# Fitting a nanobody to an MpsC domain

How do you cover a greasy patch of protein when there are carboxylates all around it? Burying leucines and isoleucines is generally favorable, but an acid that loses its water needs a polar partner in return. That was the problem posed by this site, a mix of helices, strands and loops on a Pleurocapsales protein containing the MpsC domain of a Na+-translocating membrane potential-generating system.

Here was the target: MNKKVIRTKEIENLLSQKIRDAYQDRLEHKLDKVSYKLFDHTLVVMLEGITTSPEKVLRNNDRIYLANQVREVIDNVMQSQIQEIIEEVFDIKVVDFLSDTTIDNNLTGAIAIFEFKPNSI

And here was the starting binder, a nanobody of 120 residues: QVQLQESGGGLVQPGGSLRLSCAASGSLFSISLSGWYRQTPGNQRELVATILSGGSANYADSLKGRFTISRENAENTVYLQMNSLKPEDTAIYYCKYIILSRGGELNPYWGQGTQVTVSS

Predicted complex (target, then binder):
Amino acid sequence: MNKKVIRTKEIENLLSQKIRDAYQDRLEHKLDKVSYKLFDHTLVVMLEGITTSPEKVLRNNDRIYLANQVREVIDNVMQSQIQEIIEEVFDIKVVDFLSDTTIDNNLTGAIAIFEFKPNSI
Amino acid sequence: QVQLQESGGGLVQPGGSLRLSCAASGSLFSISLSGWYRQTPGNQRELVATILSGGSANYADSLKGRFTISRENAENTVYLQMNSLKPEDTAIYYCKYIILSRGGELNPYWGQGTQVTVSS
Repeated sequence: MNKKVIRTKEIENLLSQKIRDAYQDRLEHKLDKVSYKLFDHTLVVMLEGITTSPEKVLRNNDRIYLANQVREVIDNVMQSQIQEIIEEVFDIKVVDFLSDTTIDNNLTGAIAIFEFKPNSI
Repeated sequence: QVQLQESGGGLVQPGGSLRLSCAASGSLFSISLSGWYRQTPGNQRELVATILSGGSANYADSLKGRFTISRENAENTVYLQMNSLKPEDTAIYYCKYIILSRGGELNPYWGQGTQVTVSS
């Protein structure tokens, strides 16, 4: 079996399940897709289908400023949840976490940088 | 590198119990997921149970509470308690660890397998 191609499918499924559950529990919202890429000390997570129904209603009725305020709150709440899930799944501390949402593309991207402990035995 | 030591298999009568263990040693920078799979002749390995280092466990739906996975943090050992064993549980059981290396690679490691035989 080629480790480079399929070695982390279980981890991808686990991340997807936990992140989907967080969106369902907090927002009653179902994501379309969760995917990730891991390289060196960096994890990239991509969430597709993040725009909630209330946000779509606001944008469709020209309430763009209010929709943006709602998105800011959602992103702040969910950012901490995603970081906690990542730390749980990989059993490692995240020292830097960056995320942003492009509403027009229905996409949230997150970058997590893992801590490597210099004094571990 | 990473070494896995499995034990606890054997022959047991239907309705009996066994406890499998799998100790990991070597370069264990960060253990993400550990667990158990099983394989019968002519079939692919199938999931039995997995557990995160923090204790969150997941089980194959078909096992319906007969099996319990647990983890001993101090010894990097994962256990599978198997109760109410049935002949269809006869298989080779493999432990698996998924470990994040210091270089940022996420790698699976498999045990050698331990035979569990349930026969009347």

Numbering runs sequentially along each chain, with no antibody scheme. Every structure and binding verdict here came from computation, and none from experiment.

In the starting model, the binder's CDR1 and CDR2 lay along target residues Glu88 to Ile92. CDR3 reached the helix bearing the target's Glu10 and Ile11, as well as its Leu38 and Phe114. A script chose the swaps, making each mutant from the best design so far.

## 1. S30D

When S30D was introduced into CDR1, the predicted verdict was a severe impairment of binding. The binder's Ser30 had hydrogen-bonded to the backbone of target Phe90 and Asp91, whereas the mutant could not be placed reliably. Aspartate lacks serine's hydroxyl donor and would bring a negative charge near Asp91, either of which might explain the loss. The starting design stayed.

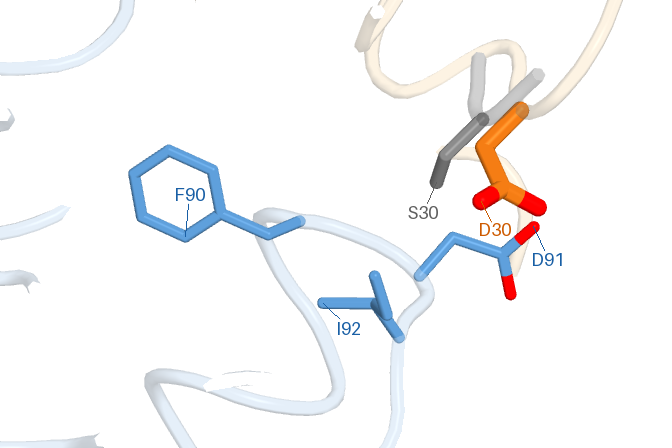
S30D laid onto the earlier pose near target Phe90, Asp91 and Ile92, with the old side chain gray, the new one orange and target residues blue. The close-ups each come from a single predicted structure, whose polar contacts are dashed; only those that persist from model to model count as bonds in the text.

## 2. K96R

The K96R mutant's computed affinity was roughly maintained. Lys96 in CDR3 had formed a salt bridge with target Glu10, and arginine did likewise, suggesting that either cation would serve. The binder's Ser53 also picked up a hydrogen bond to target Asp91, but with no clear benefit overall, lysine was kept.

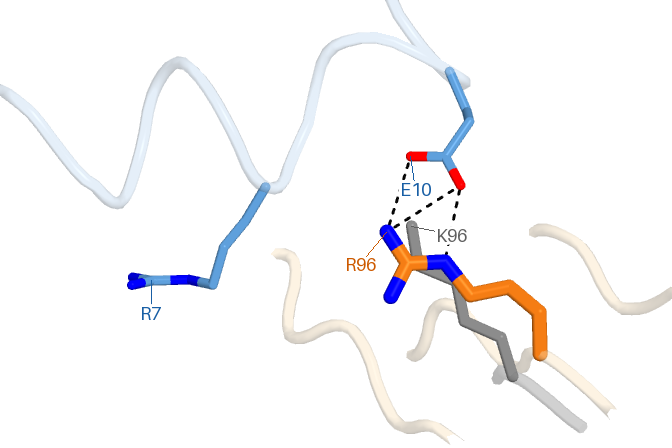
K96R beside target Arg7 and Glu10.

## 3. P108F

With P108F in place, the target was predicted to be engaged far worse than by the best design so far. Pro108 in CDR3 had only grazed target Arg7, so lost contacts hardly explain why no convincing complex emerged. Perhaps proline's rigid backbone helped shape the loop. The swap was dropped.

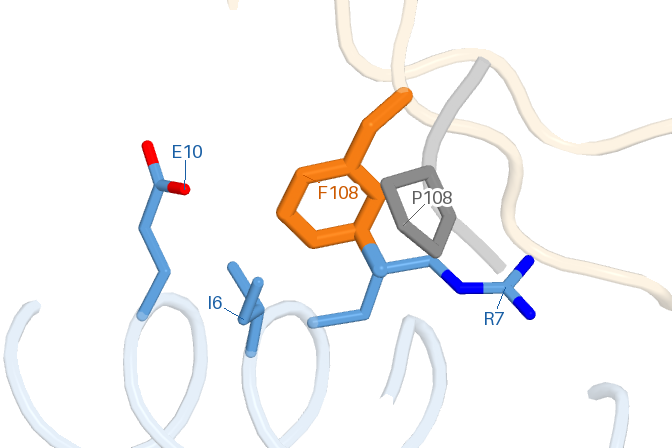
P108F with target Ile6, Arg7 and Glu10.

## 4. F29R/R102F/G104M

Predicted affinity for the F29R/R102F/G104M mutant went up. In CDR1, Arg29 kept phenylalanine's contact with target Ile92, while adding packing against Lys117 and a hydrogen bond to the Glu115 backbone. In CDR3, Arg102 had bonded through its backbone to target His41; Phe102 instead lay against Lys117, Pro118 and Asn119. And where Gly104 had merely brushed target Leu38 and Asp40, methionine reached Asp40, His41, Ile92 and Phe114.

Other contacts shifted too. The binder's Ser27 and Ser53 gained hydrogen bonds to target Asn119 and Asp91, respectively, and its Ser30 traded the bond to Asp91 for packing. Its Leu33 lost target Ile11, and its Leu100 lost target Phe114. Broader coverage of the target's C-terminal loop plausibly helped, although no single swap can take the credit. All three were carried forward.

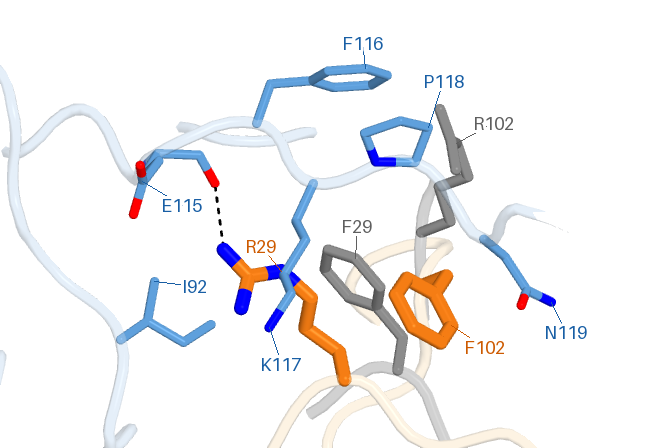
R102F and F29R with target Ile92 and the stretch from Glu115 to Asn119.

## 5. L33I/I98R/F102Y

Taken as a whole, L33I/I98R/F102Y was expected to bind far less tightly than the best design so far. The binder's Leu33 had skimmed target Ile11 and Leu14, its Ile98 had rested on Thr8, Glu10 and Ile11, and its Phe102 had covered the C-terminal loop. The mutant had no dependable pose. A long, charged arginine may have fitted poorly against the helix, but the other swaps could equally be responsible. None was kept.

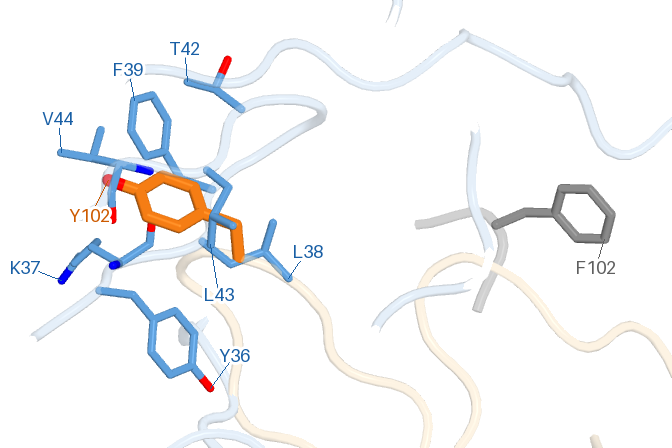
F102Y laid onto the earlier pose, with target residues including Tyr36, Leu38 and Phe39.

## 6. I98H

When I98H was introduced into CDR3, the computed verdict was an improvement. Histidine touched the same target residues as isoleucine had: Thr8, Glu10 and Ile11. Meanwhile, the binder's Leu33 settled onto target Ile11 and Leu14, its Ser30 gained Ile92, and its Leu106 let go of Leu38 and Phe90. A compact polar ring may suit a spot shared by a hydroxyl, an acid and a hydrocarbon, though no hydrogen bond from histidine appeared. This became the best design so far.

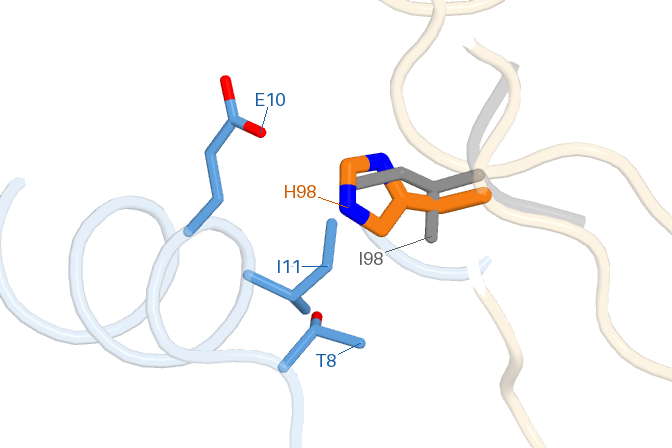
I98H against target Thr8, Glu10 and Ile11.

## 7. H98F

The H98F mutant's predicted affinity decreased sharply. Where His98 had nestled against the target helix, phenylalanine gave no trustworthy arrangement. So a ring alone was apparently insufficient, and since isoleucine had been tolerated, greasiness alone was an unlikely culprit. The larger, rigid, wholly nonpolar ring may have been hard to house beside target Glu10. Histidine stayed.

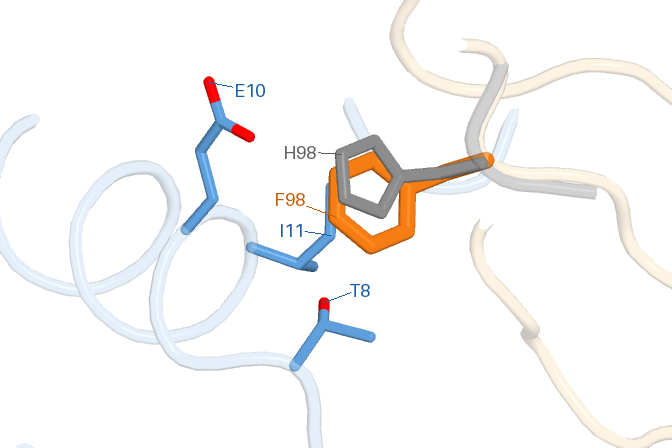
H98F laid onto the earlier pose at target Thr8, Glu10 and Ile11.

## 8. R29Y

With R29Y in place, modelled binding was about as good as for the best design so far. Like arginine, tyrosine at this CDR1 position leaned on target Ile92 and Lys117 and hydrogen-bonded to the Glu115 backbone, although the binder's Ser30 lost its packing on Asp91. Positive charge therefore seemed dispensable here. Arginine was retained.

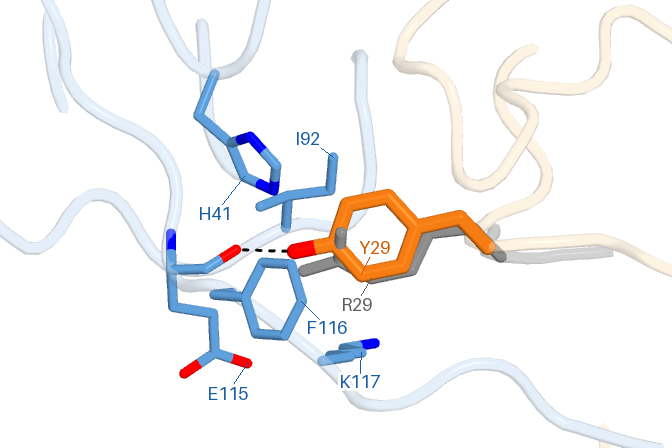
R29Y among target residues including Ile92, Glu115 and Lys117.

## 9. S53L/K96Y/F102D

Predicted affinity for S53L/K96Y/F102D fell steeply, and the mutant was discarded. The binder's Ser53 had hydrogen-bonded to target Asp91, its Lys96 had paired with Glu10, and its Phe102 had lain along Lys117 to Asn119. No credible complex remained. Taking partners from two acids while replacing an aromatic face with a charge could all have hurt, but these effects could not be separated.

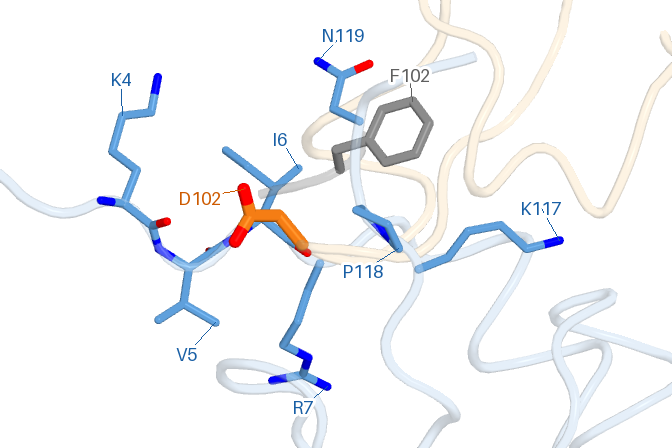
F102D laid onto the earlier pose, with target Lys4 to Arg7 and Lys117 to Asn119.

## 10. S30T/I31V/L52R

The S30T/I31V/L52R mutant was expected to bind much less tightly than the best design so far, and it sat differently on the target. In CDR1, Thr30 touched target Ile92 and Phe114 but lacked serine's bond to the Phe90 backbone, while residue 31 remained marginal. In CDR2, Leu52 had covered target Leu14 and Glu88; arginine instead bonded to the Glu88 backbone and formed a salt bridge with Asp91. Notice that an attractive new ion pair did not guarantee a better interface. All three swaps were dropped.

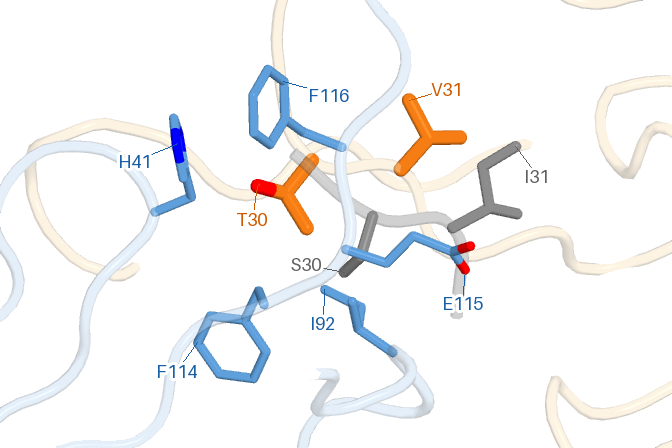
S30T and I31V, with the old binder laid onto the new pose, near target His41, Ile92 and Phe114.

## 11. P108R

When P108R was introduced, the predicted verdict was a large impairment. The binder's Pro108, by now resting on target Thr8, gave way to an arginine lying against Arg7. The binder's Met104 gained contact with target Ile92, and its Leu33 lost Glu10. Charge repulsion is conceivable, but neutral phenylalanine had also fared badly, so losing proline's constraint on CDR3 would better explain both results. Proline stayed.

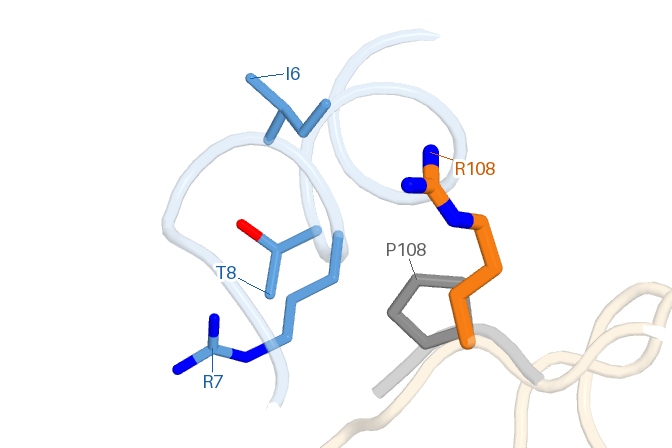
P108R beside target Ile6, Arg7 and Thr8.

## 12. S30G/L33F/F102W

The S30G/L33F/F102W mutant's computed affinity decreased greatly, leaving no reliable pose to inspect. Glycine removed the serine that had bonded to the target's Phe90 backbone. The other swaps enlarged side chains already in contact, Leu33 with target Glu10, Ile11 and Leu14, and Phe102 with the C-terminal loop. A looser CDR1 or crowding might have been responsible. The mutant was set aside.

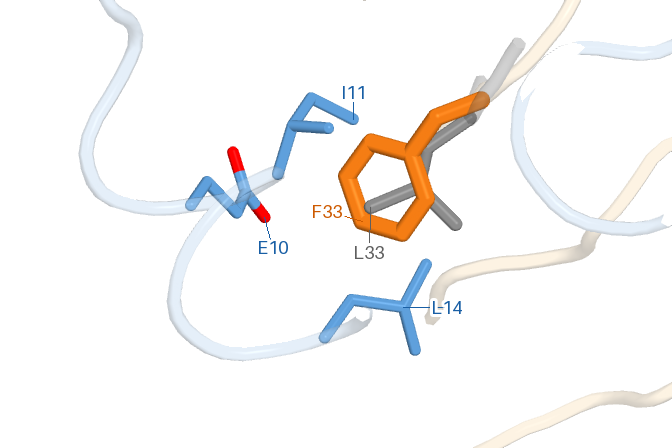
L33F laid onto the earlier pose at target Glu10, Ile11 and Leu14.

## 13. R29K

With R29K in place, predicted engagement of the target was far worse. Arg29 had contacted target Ile92, Lys117 and the Glu115 backbone, yet the lysine mutant, with the same charge, found no convincing position. What did arginine, tyrosine and the original phenylalanine share? Each had a flat group for packing, which lysine lacks, so shape may have mattered more than charge. Arginine remained.

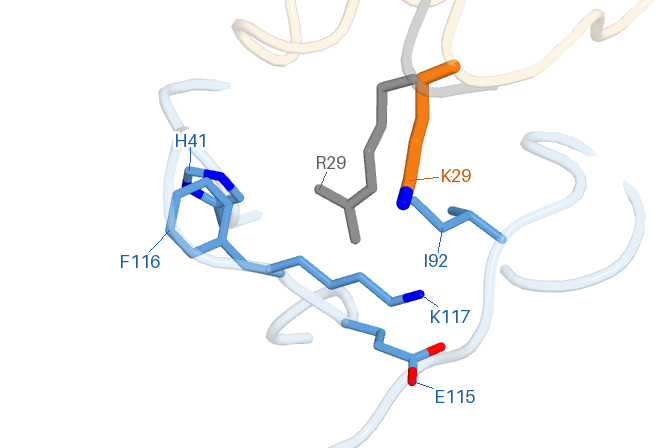
R29K laid onto the earlier pose near target Ile92, Glu115 and Lys117.

## 14. L100M

Predicted affinity for the L100M mutant rose. Leu100 in CDR3 had rested on target Ile92, whereas methionine also reached Leu38 and Phe90. The binder's Leu106 regained target Phe90 as well. An unbranched, flexible side chain probably followed this hydrophobic surface more closely. The swap was carried forward.

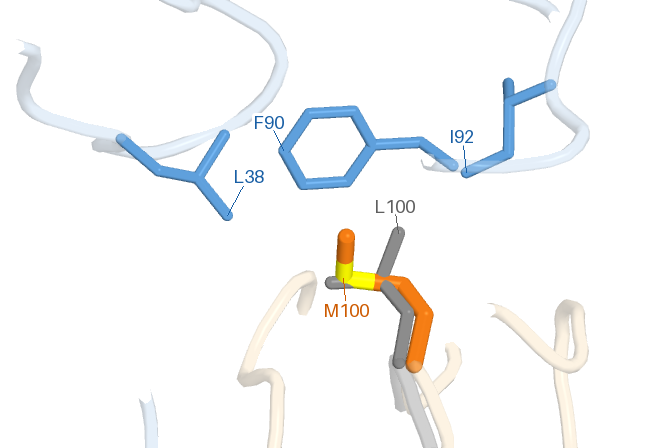
L100M with target Leu38, Phe90 and Ile92.

## 15. S53R

Taken alone, S53R was expected to leave binding about as tight as in the best design so far. Ser53 in CDR2 had hydrogen-bonded to target Asp91, and arginine made a salt bridge instead, keeping the packing. The cost of desolvating and ordering a long side chain may have offset the attraction. Serine was kept.

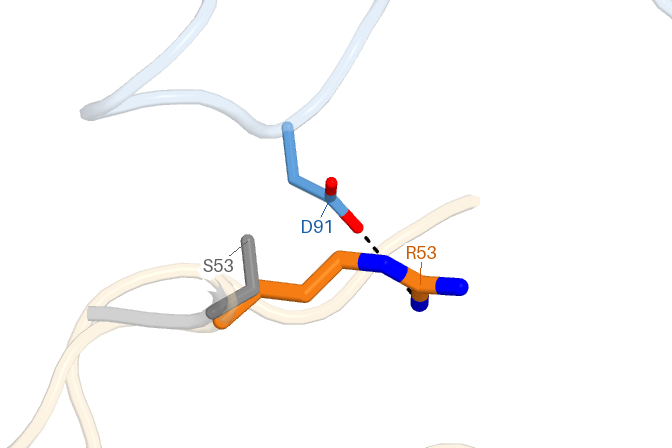
S53R beside target Asp91.

## What this target wants

The overall best design carried F29R/I98H/L100M/R102F/G104M. Its predicted binding was far better than the starting design's, with moderate confidence in the modelled interface.

Here was its sequence: QVQLQESGGGLVQPGGSLRLSCAASGSLRSISLSGWYRQTPGNQRELVATILSGGSANYADSLKGRFTISRENAENTVYLQMNSLKPEDTAIYYCKYHIMSFGMELNPYWGQGTQVTVSS

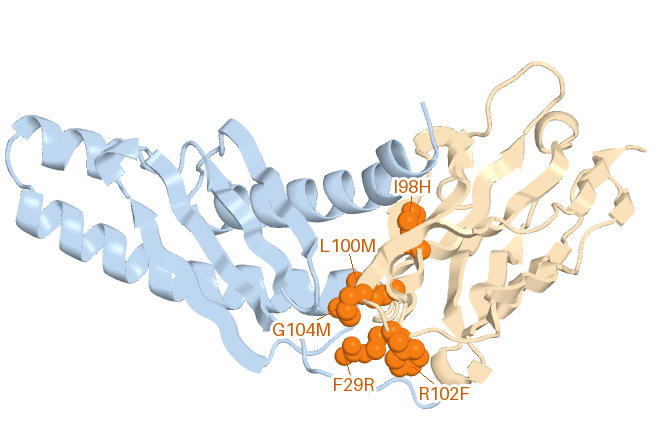
The whole final complex, with the target pale blue, the binder pale orange and side chains that differ from the start as orange spheres.

So, back to our greasy patch and its acids. The predictions favored flexible hydrophobic side chains in CDR3: Met100 over target Leu38, Phe90 and Ile92, supported by Leu106. The binder's Leu33 and Leu52 covered target Leu14. Its Met104 reached Phe114 and its Phe102 the C-terminal loop, though neither swap was tested alone.

For the polar surroundings, they favored a cation at binder position 96, joining framework Tyr37 at target Glu10, and a compact polar ring at 98. Serine or arginine at 53 served target Asp91, while the binder's Ser30 and Ser32 bonded to target backbone. Position 29 suited a flat side chain able to hydrogen-bond, either arginine or tyrosine.

The predictions argued against aspartate at binder position 30, lysine at 29, phenylalanine at 98, and replacing Pro108 with phenylalanine or arginine. Swaps that fared badly only in combination remain suspects, with their individual effects unknown.